Designing a minibinder against a GCN5-related N-acetyltransferase

The target is a GCN5-related N-acetyltransferase from Halobacteriales.

Target sequence: MPSIRRATEADAKPILDLRCASIRAFGTERYHEEQVERWAAHPFGSAPYLESIRNESESVAVAEGNGELAGFGRVELDTGVVSAVYVHPDYARNGVGSALLSHLESVARDAGVDSLTLHASLNAVPFYEEHGYERVSTVTHEVTGGVELACVEMRRDISVE

Starting binder sequence: MDDEEKFELYFYRLYKSYRKKGLSAKEVYEVFPANKEDFKKYFVENGVSEEAFEYYFELIIKQ

Co-folded model of the target and the binder:
Amino acid sequence: MPSIRRATEADAKPILDLRCASIRAFGTERYHEEQVERWAAHPFGSAPYLESIRNESESVAVAEGNGELAGFGRVELDTGVVSAVYVHPDYARNGVGSALLSHLESVARDAGVDSLTLHASLNAVPFYEEHGYERVSTVTHEVTGGVELACVEMRRDISVE
Amino acid sequence: MDDEEKFELYFYRLYKSYRKKGLSAKEVYEVFPANKEDFKKYFVENGVSEEAFEYYFELIIKQ
């Protein structure tokens, strides 16, 4: 089982690569090829992850195994939003996503957050449902080039553990 | 940081600045080319070469 740790700035590039691999591997389950490629696109490179790692109001965690990143997650502590949970396709079905989500919930709970919200990609909805998240509404996300992804806003009360 | 990483960082910071003012992603991508010369000054002042700025700017507006 890969271990969960806080991301460092050196992780920003590996996180970008991991995100792209994850989207390309799993996004085709529910999205058209163009949507997947535009979702995986990175017009800002690793800058968003570097800035999140530096930002005290966000928490970025990585799952590391065998000197490689198996996944990463990100939660915005001031808004209670889980903005990322991505697992590398080579580590799929090994509990990495569950471990990351549990960690993000723990960090958020310790910071006084009572509920988490997120916008789940359609392929990820079953994962979040298995972890106690409930559907709130359908939303759309604009990805690179004005392409839209249908997503699901989901929510979980984390104050009761 | 290499020229690409510098461009990406300062473009991202600029993008976030406009998003914080209430612009949509689409609107930021319209503002960026409309104000190219002012933004070029900003990027060059932050260590992005003029040649690198021209190259990466064109990649961004072509997407």

All structures and outcomes here are computed predictions, and none has been tested by experiment.

The first design makes four mutations in the starting binder, our initial template: F11I, R13K, Y15K and Q63A. Binder F11 and Y15 lie in helix 1, against target F44. Nearby, R13 forms a salt bridge with target E51, while Q63, at the chain's end, grazes target P43. The computed result is much weaker binding. No reliable pose emerges, plausibly because two rings around F44 disappear at once, and the template stays.

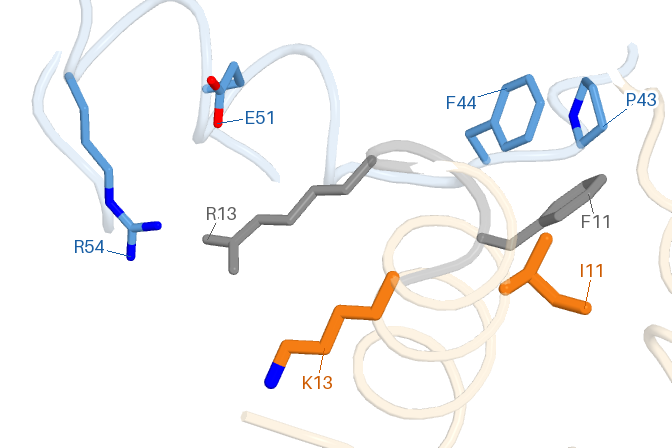
Binder mutations F11I and R13K near target P43, F44, E51 and R54, with old side chains gray, new ones orange and target residues blue. Here and below, any dashes link polar atoms that lie close in one sampled model; a bond that most other predictions lack is treated as absent in the text.

The second design combines L9F and Y15V in helix 1, where L9 rests on target E51 and Y15 on target F44. In models of the complex, this variant binds far less favorably than the template. Its placement is uncertain. Valine is short and a poor helix former, and phenylalanine is bulkier than leucine, so either could be responsible.

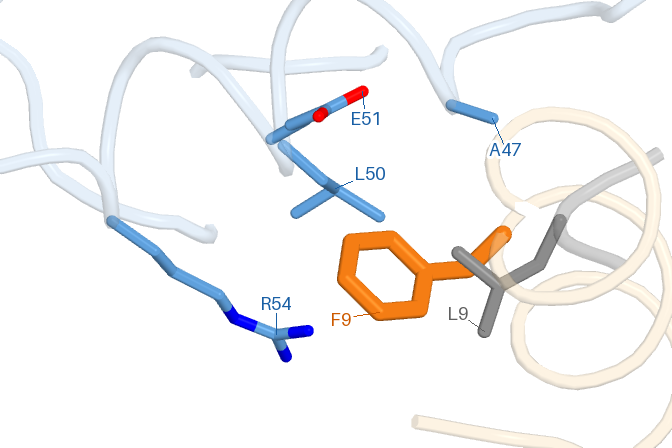
Binder L9F with target A47, L50, E51 and R54.

Next come A25V in helix 2 and I60A in helix 3. A25 has no lasting target contact, and I60 only brushes target P43. With these mutations, the complex is predicted to strengthen. V25 packs against target E142 and G146 and hydrogen-bonds to E142 through backbone, while A60 makes no steady contact. The larger side chain at 25 probably helps helix 2 settle against the target's strand. This design becomes the template.

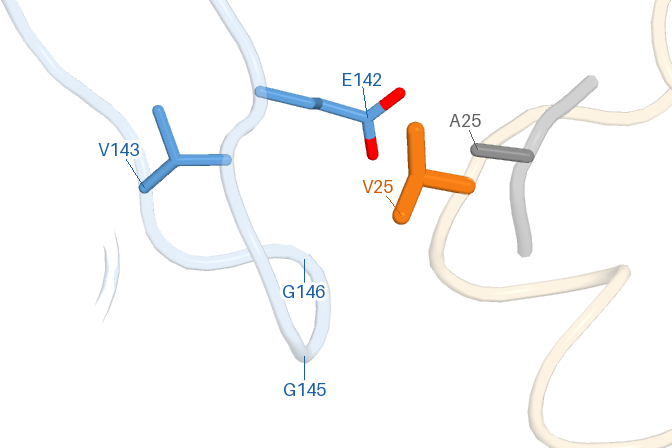
Binder A25V with target E142, V143, G145 and G146.

The fourth design carries Y12T and Y29I. Y12, in helix 1, spans target F44, A47, P48 and E51, whereas Y29, in helix 2, lightly touches target P43, T144 and G145. The prediction is much weaker binding, with no dependable pose. Threonine is too small to cover the surface that Y12 covers, making it a likely cause, though a ring is also lost at 29.

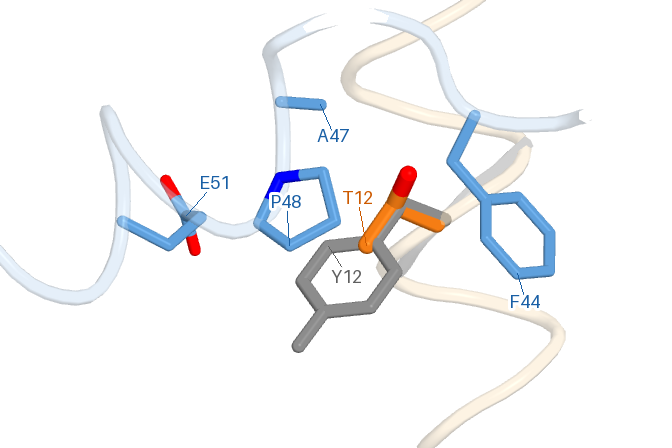
Binder Y12T, laid onto the template's pose, with target F44, A47, P48 and E51.

Now take E5L with L9F, both in helix 1. E5 pairs with target K13 in the starting binder but has no steady partner in this template, and L9 lies against target E51. The modelled variant binds far less favorably. L5 and F9 merely graze target S46 and A47, respectively. Binder Y29 gains packing on target T144 and G145, but binder R13 loses its salt bridge to E51, suggesting that helix 1 shifts.

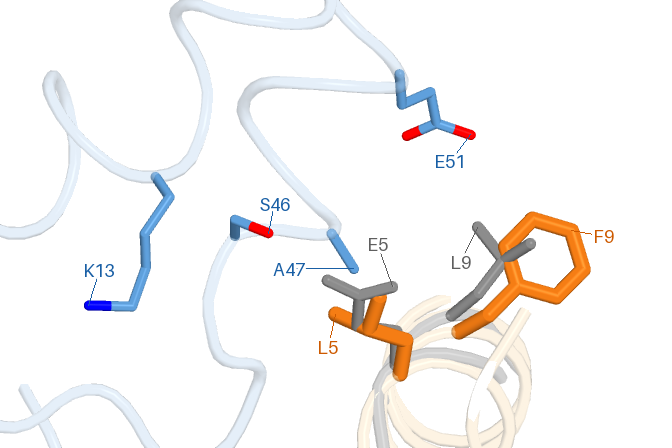
Binder L9F and E5L with target K13, S46, A47 and E51.

The sixth design pairs E5L with F11V, changing a residue without steady contacts and a ring that leans on target F44. As a result, the predicted complex weakens greatly and has no well-defined pose. Valine may be too short to reach F44 well, but E5L also appears in the previous design and could share the blame.

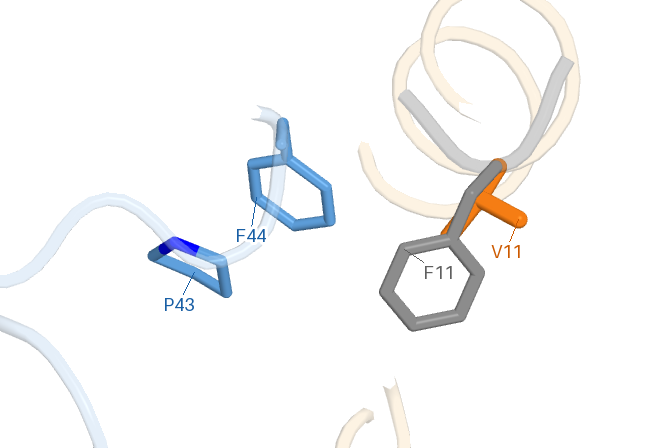
Binder F11V with target P43 and F44.

The seventh design introduces Y29F and L59E. Y29 skims target P43, T144 and G145, and L59, in helix 3, has no regular target contact. Here the computed binding is tighter. F29 packs on target P43 and F44, while E59 gains no partner. Binder K26 adds a backbone hydrogen bond to target E142, although binder V25 leaves target G146. Removing the hydroxyl plausibly lets the ring settle against the nonpolar proline and phenylalanine. Both mutations enter the template.

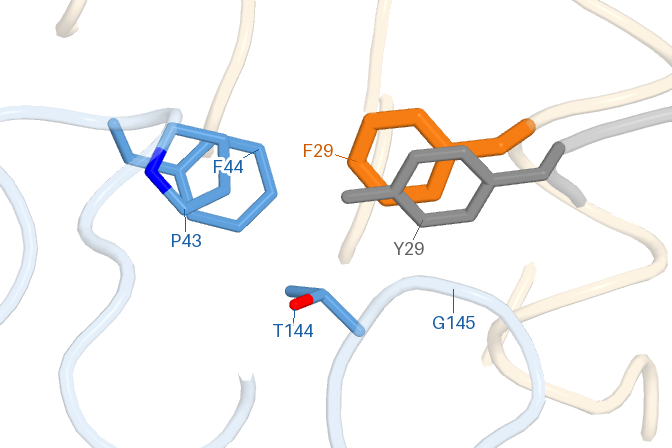
Binder Y29F with target P43, F44, T144 and G145.

The eighth design alters helix 1 with E8N, L9I, F11L and Y12M. E8 and F11 touch target F44, L9 touches target E51, and Y12 covers both, along with A47 and P48. In the models, it binds far less favorably than the template. N8, L11 and M12 keep the same partners, but I9 only grazes target A47, E51 and R54. Binder E5 and Q63 even gain contacts with target L50 and R38, respectively. Touching the same residues need not mean fitting as well: flexible methionine may be a poor substitute for a flat ring.

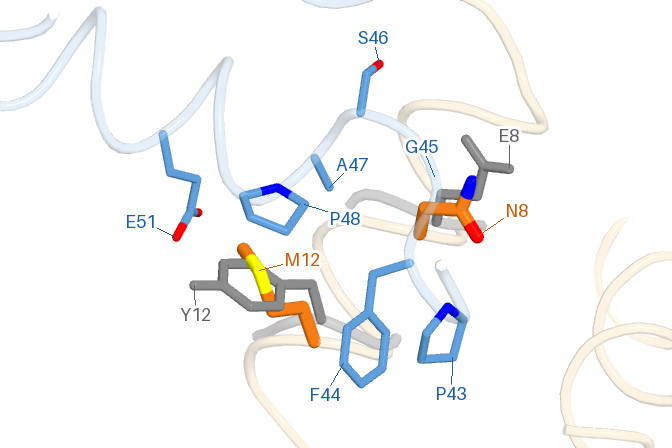
Binder Y12M and E8N with target P43, F44, G45, S46, A47, P48 and E51.

Consider next binder V44A, in helix 2, and K62N, in helix 3. Neither original residue has a steady target contact. With this pair, the complex is expected to weaken. The new residues make no such contact either, so the interface offers no explanation, though an effect on the binder's own fold is possible.

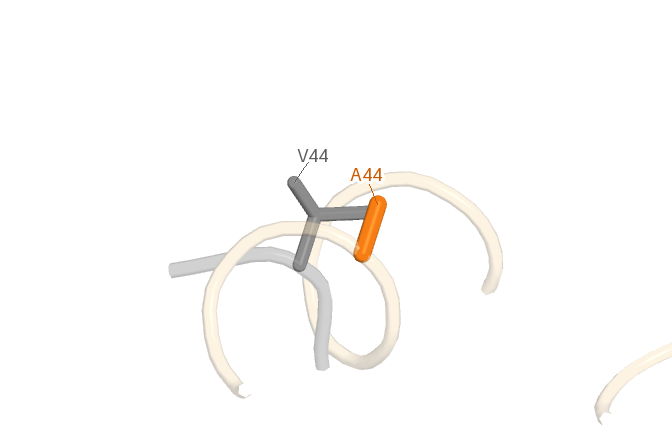
Binder V44A, with no target residue near enough to draw.

The tenth design joins F11L to binder E51K. F11 sits against target F44, and the binder's E51, in helix 3, has no lasting target contact. The calculation gives much weaker binding. L11 still meets F44 and K51 finds no partner. Binder V25 moves from target E142 to P43, however, and both V25 and K26 lose their backbone hydrogen bonds to E142. Losing that anchor may account for the drop.

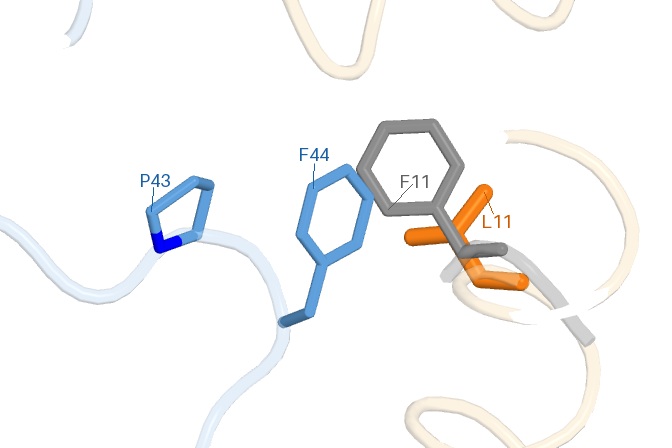
Binder F11L with target P43 and F44.

The eleventh design combines F11L with E45K, at a helix 2 position without steady target contacts. The modelled variant binds about as favorably as the template, which is retained. L11 takes over the packing on target F44, and K45 gains no contact. Leucine therefore seems acceptable at 11, which points to E51K, or its combination with F11L, as the trouble in the previous design.

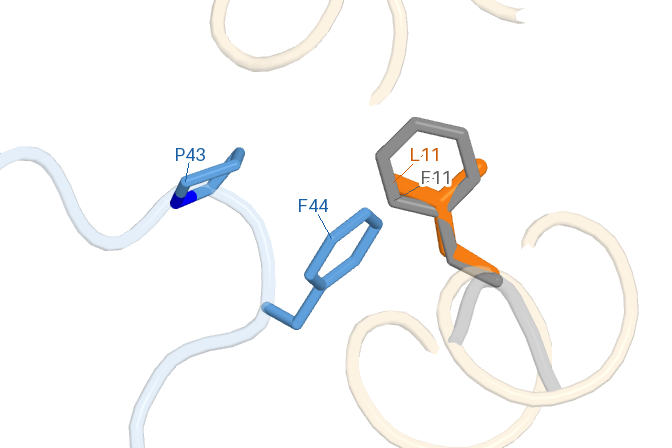
Binder F11L beside target P43 and F44.

Next are E8Q and V25N. E8 lies against target F44, and V25 both packs on target E142 and hydrogen-bonds to it through backbone. These mutations weaken the predicted complex. Q8 keeps its contact, and N25 still touches E142, but its hydrogen bond is gone and binder F29 loses target P43. Valine may hold helix 2 in position better than polar asparagine does.

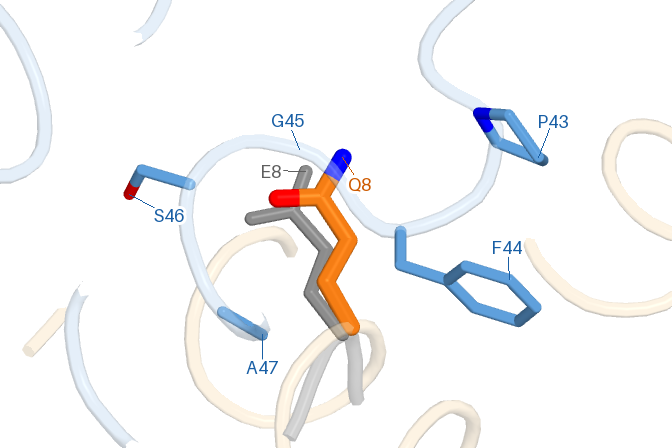
Binder E8Q with target P43, F44, G45, S46 and A47.

The thirteenth design makes F11D, R13K, F29L and Q63N. F11 and F29 both contact target F44, F29 and Q63 rest on target P43, and R13 pairs with target E51 while lying near the like-charged target R54. Computed binding is much weaker, and no trustworthy pose is found. Placing a charged aspartate against the F44 ring is probably costly, especially with the ring at 29 removed too.

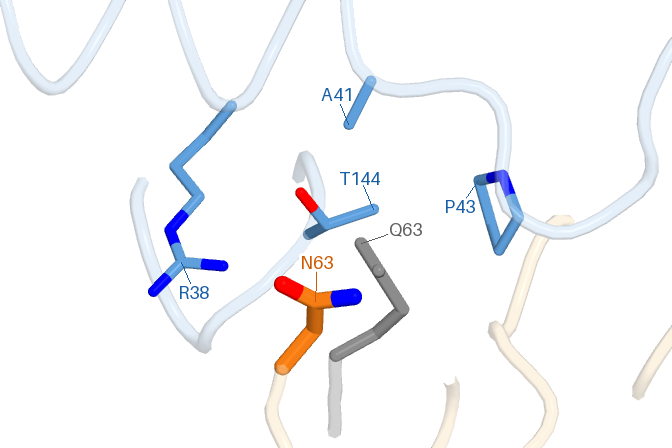
Binder Q63N, laid onto the template's pose, with target R38, A41, P43 and T144.

The fourteenth design has E8A, L9W, R13Q and Y15F, all in helix 1. E8 and Y15 touch target F44, while L9 and R13 engage target E51. In the modelled complex, it binds less favorably than the template. W9 spreads over target A47, L50 and E51, and F15 keeps F44, but A8 barely reaches F44 and A47. Neutral Q13 cannot form the salt bridge. The tryptophan's wider contact apparently fails to make up for these losses.

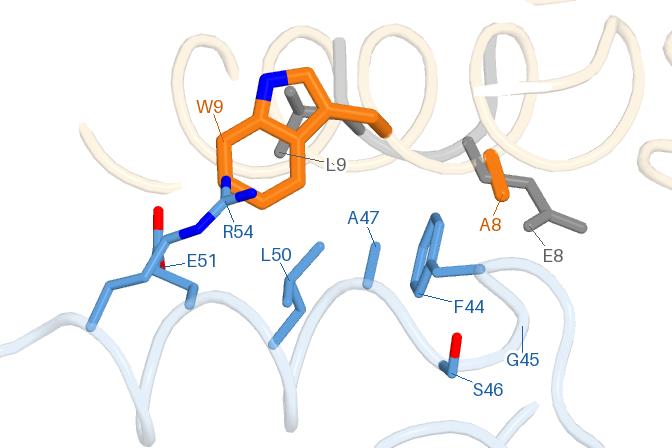
Binder L9W and E8A with target F44, G45, S46, A47, L50, E51 and R54.

Now consider E8D, Y15F, K16W and F29I. E8, Y15 and F29 all lie against target F44, and F29 also meets P43. In this template, K16 of helix 1 forms another salt bridge to target E51. Together, the mutations greatly weaken the predicted complex and leave its pose unresolved. The first two are conservative, so losing the charge at 16 or the ring at 29 is the likelier cause.

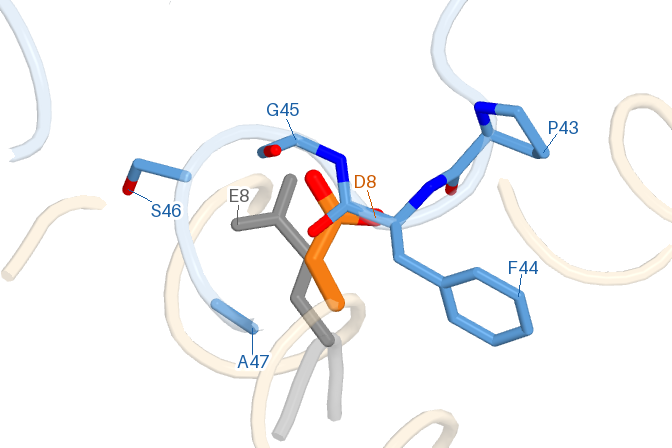
Binder E8D with target P43, F44, G45, S46 and A47.

The sixteenth design carries L9Q, F11K, Y12I and V25N. L9, F11 and Y12 form much of helix 1's contact with target F44 and E51, and V25 holds target E142. The computed outcome is much weaker binding, without a credible pose. Three nonpolar side chains turn polar or charged and the broad tyrosine shrinks, probably undermining both contacting helices at once.

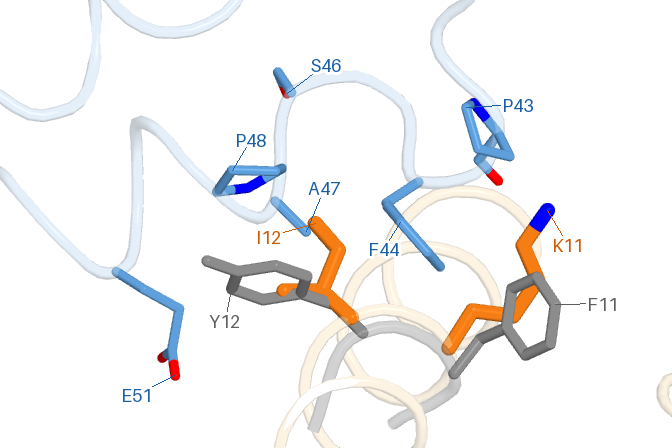
Binder Y12I and F11K, laid onto the template's pose, with target P43, F44, S46, A47, P48 and E51.

The seventeenth design makes E8T, Y15E, K16E and K26E. E8 and Y15 contact target F44, K16 pairs with target E51, and K26 hydrogen-bonds through backbone to target E142 while resting on G146. Modelled with the target, this variant binds far less favorably and has no settled placement. Charge repulsion is a reasonable explanation, since two new glutamates replace lysines that lie near the target's own glutamates.

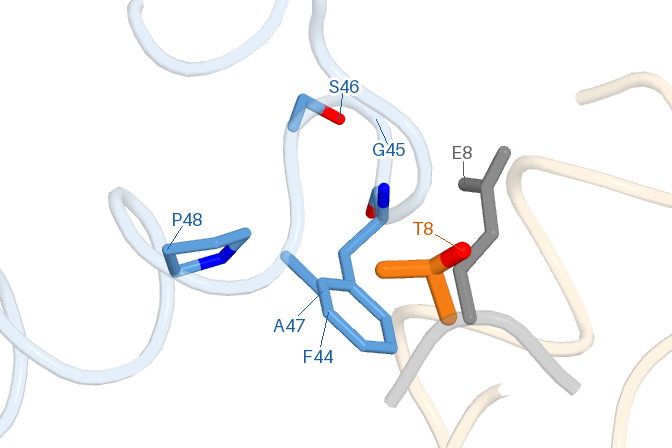
Binder E8T with target F44, G45, S46, A47 and P48.

The eighteenth design pairs Y12I with Y15M. Both tyrosines contact target F44, and Y12 extends over A47, P48 and E51. With these mutations, the complex is expected to weaken greatly, and no convincing pose remains. Both replacements are hydrophobic, which suggests that the size and flat shape of at least one ring matter here.

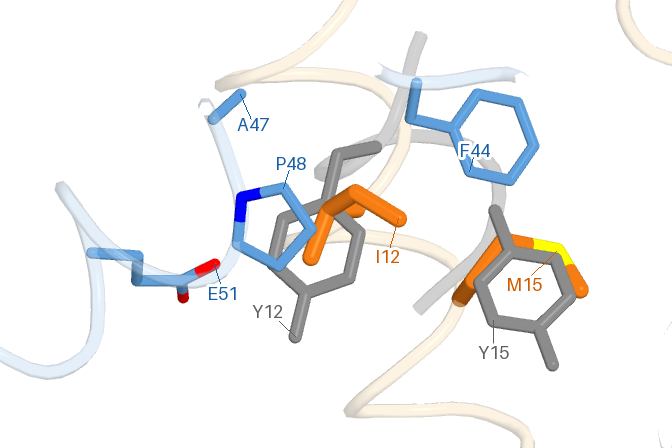
Binder Y12I and Y15M with target F44, A47, P48 and E51.

The nineteenth design combines D2S, E8D, F11L and E27Q. E8 and F11 lie against target F44, whereas D2, in the N-terminal loop, and E27, in helix 2, have no steady target contacts. The prediction is tighter binding. D8 and L11 both keep F44, and S2 and Q27 gain no partners, so contacts do not explain the improvement. Removing two negative charges might suit this acidic target, but no mutation can be credited alone. All four are kept.

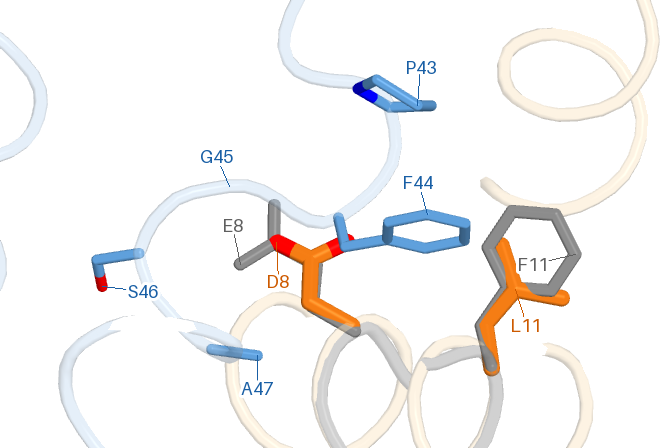
Binder E8D and F11L with target P43, F44, G45, S46 and A47.

This design is the best overall, with a confidently modelled interface and far better predicted binding than the start. It carries D2S, E8D, F11L, A25V, E27Q, Y29F, L59E and I60A.

Final binder sequence: MSDEEKFDLYLYRLYKSYRKKGLSVKQVFEVFPANKEDFKKYFVENGVSEEAFEYYFEEAIKQ

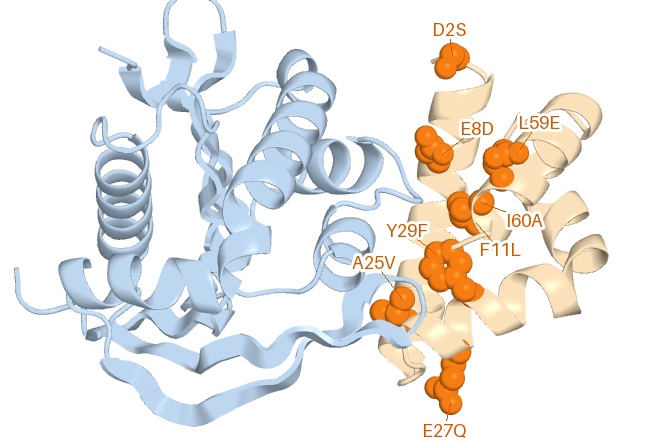
The whole final complex, with the target pale blue, the binder pale orange and side chains that differ from the start as orange spheres.

What does this target want? Every design changes several residues, so each preference is an inference, but the predictions favor a binder that surrounds target F44 using positions 8, 11, 12, 15 and 29. They favor tyrosine at 12, which also covers target A47, P48 and E51, an aromatic ring at 15, and phenylalanine at 29, which reaches target P43 alongside binder Q63. Position 11 accepts phenylalanine or leucine, and position 8 glutamate or aspartate.

Around this cluster, the predictions favor leucine at 9 and arginine at 13 facing target E51, with the lysine at 16 left in place. Valine at 25 and lysine at 26 accompany the backbone hydrogen bonds to target E142. They argue against removing the rings at 12, 15 and 29, putting charged or beta-branched residues at 11, and bringing acidic side chains near target E51 or E142. Even positions away from the interface call for care, since mutating only those can weaken predicted binding.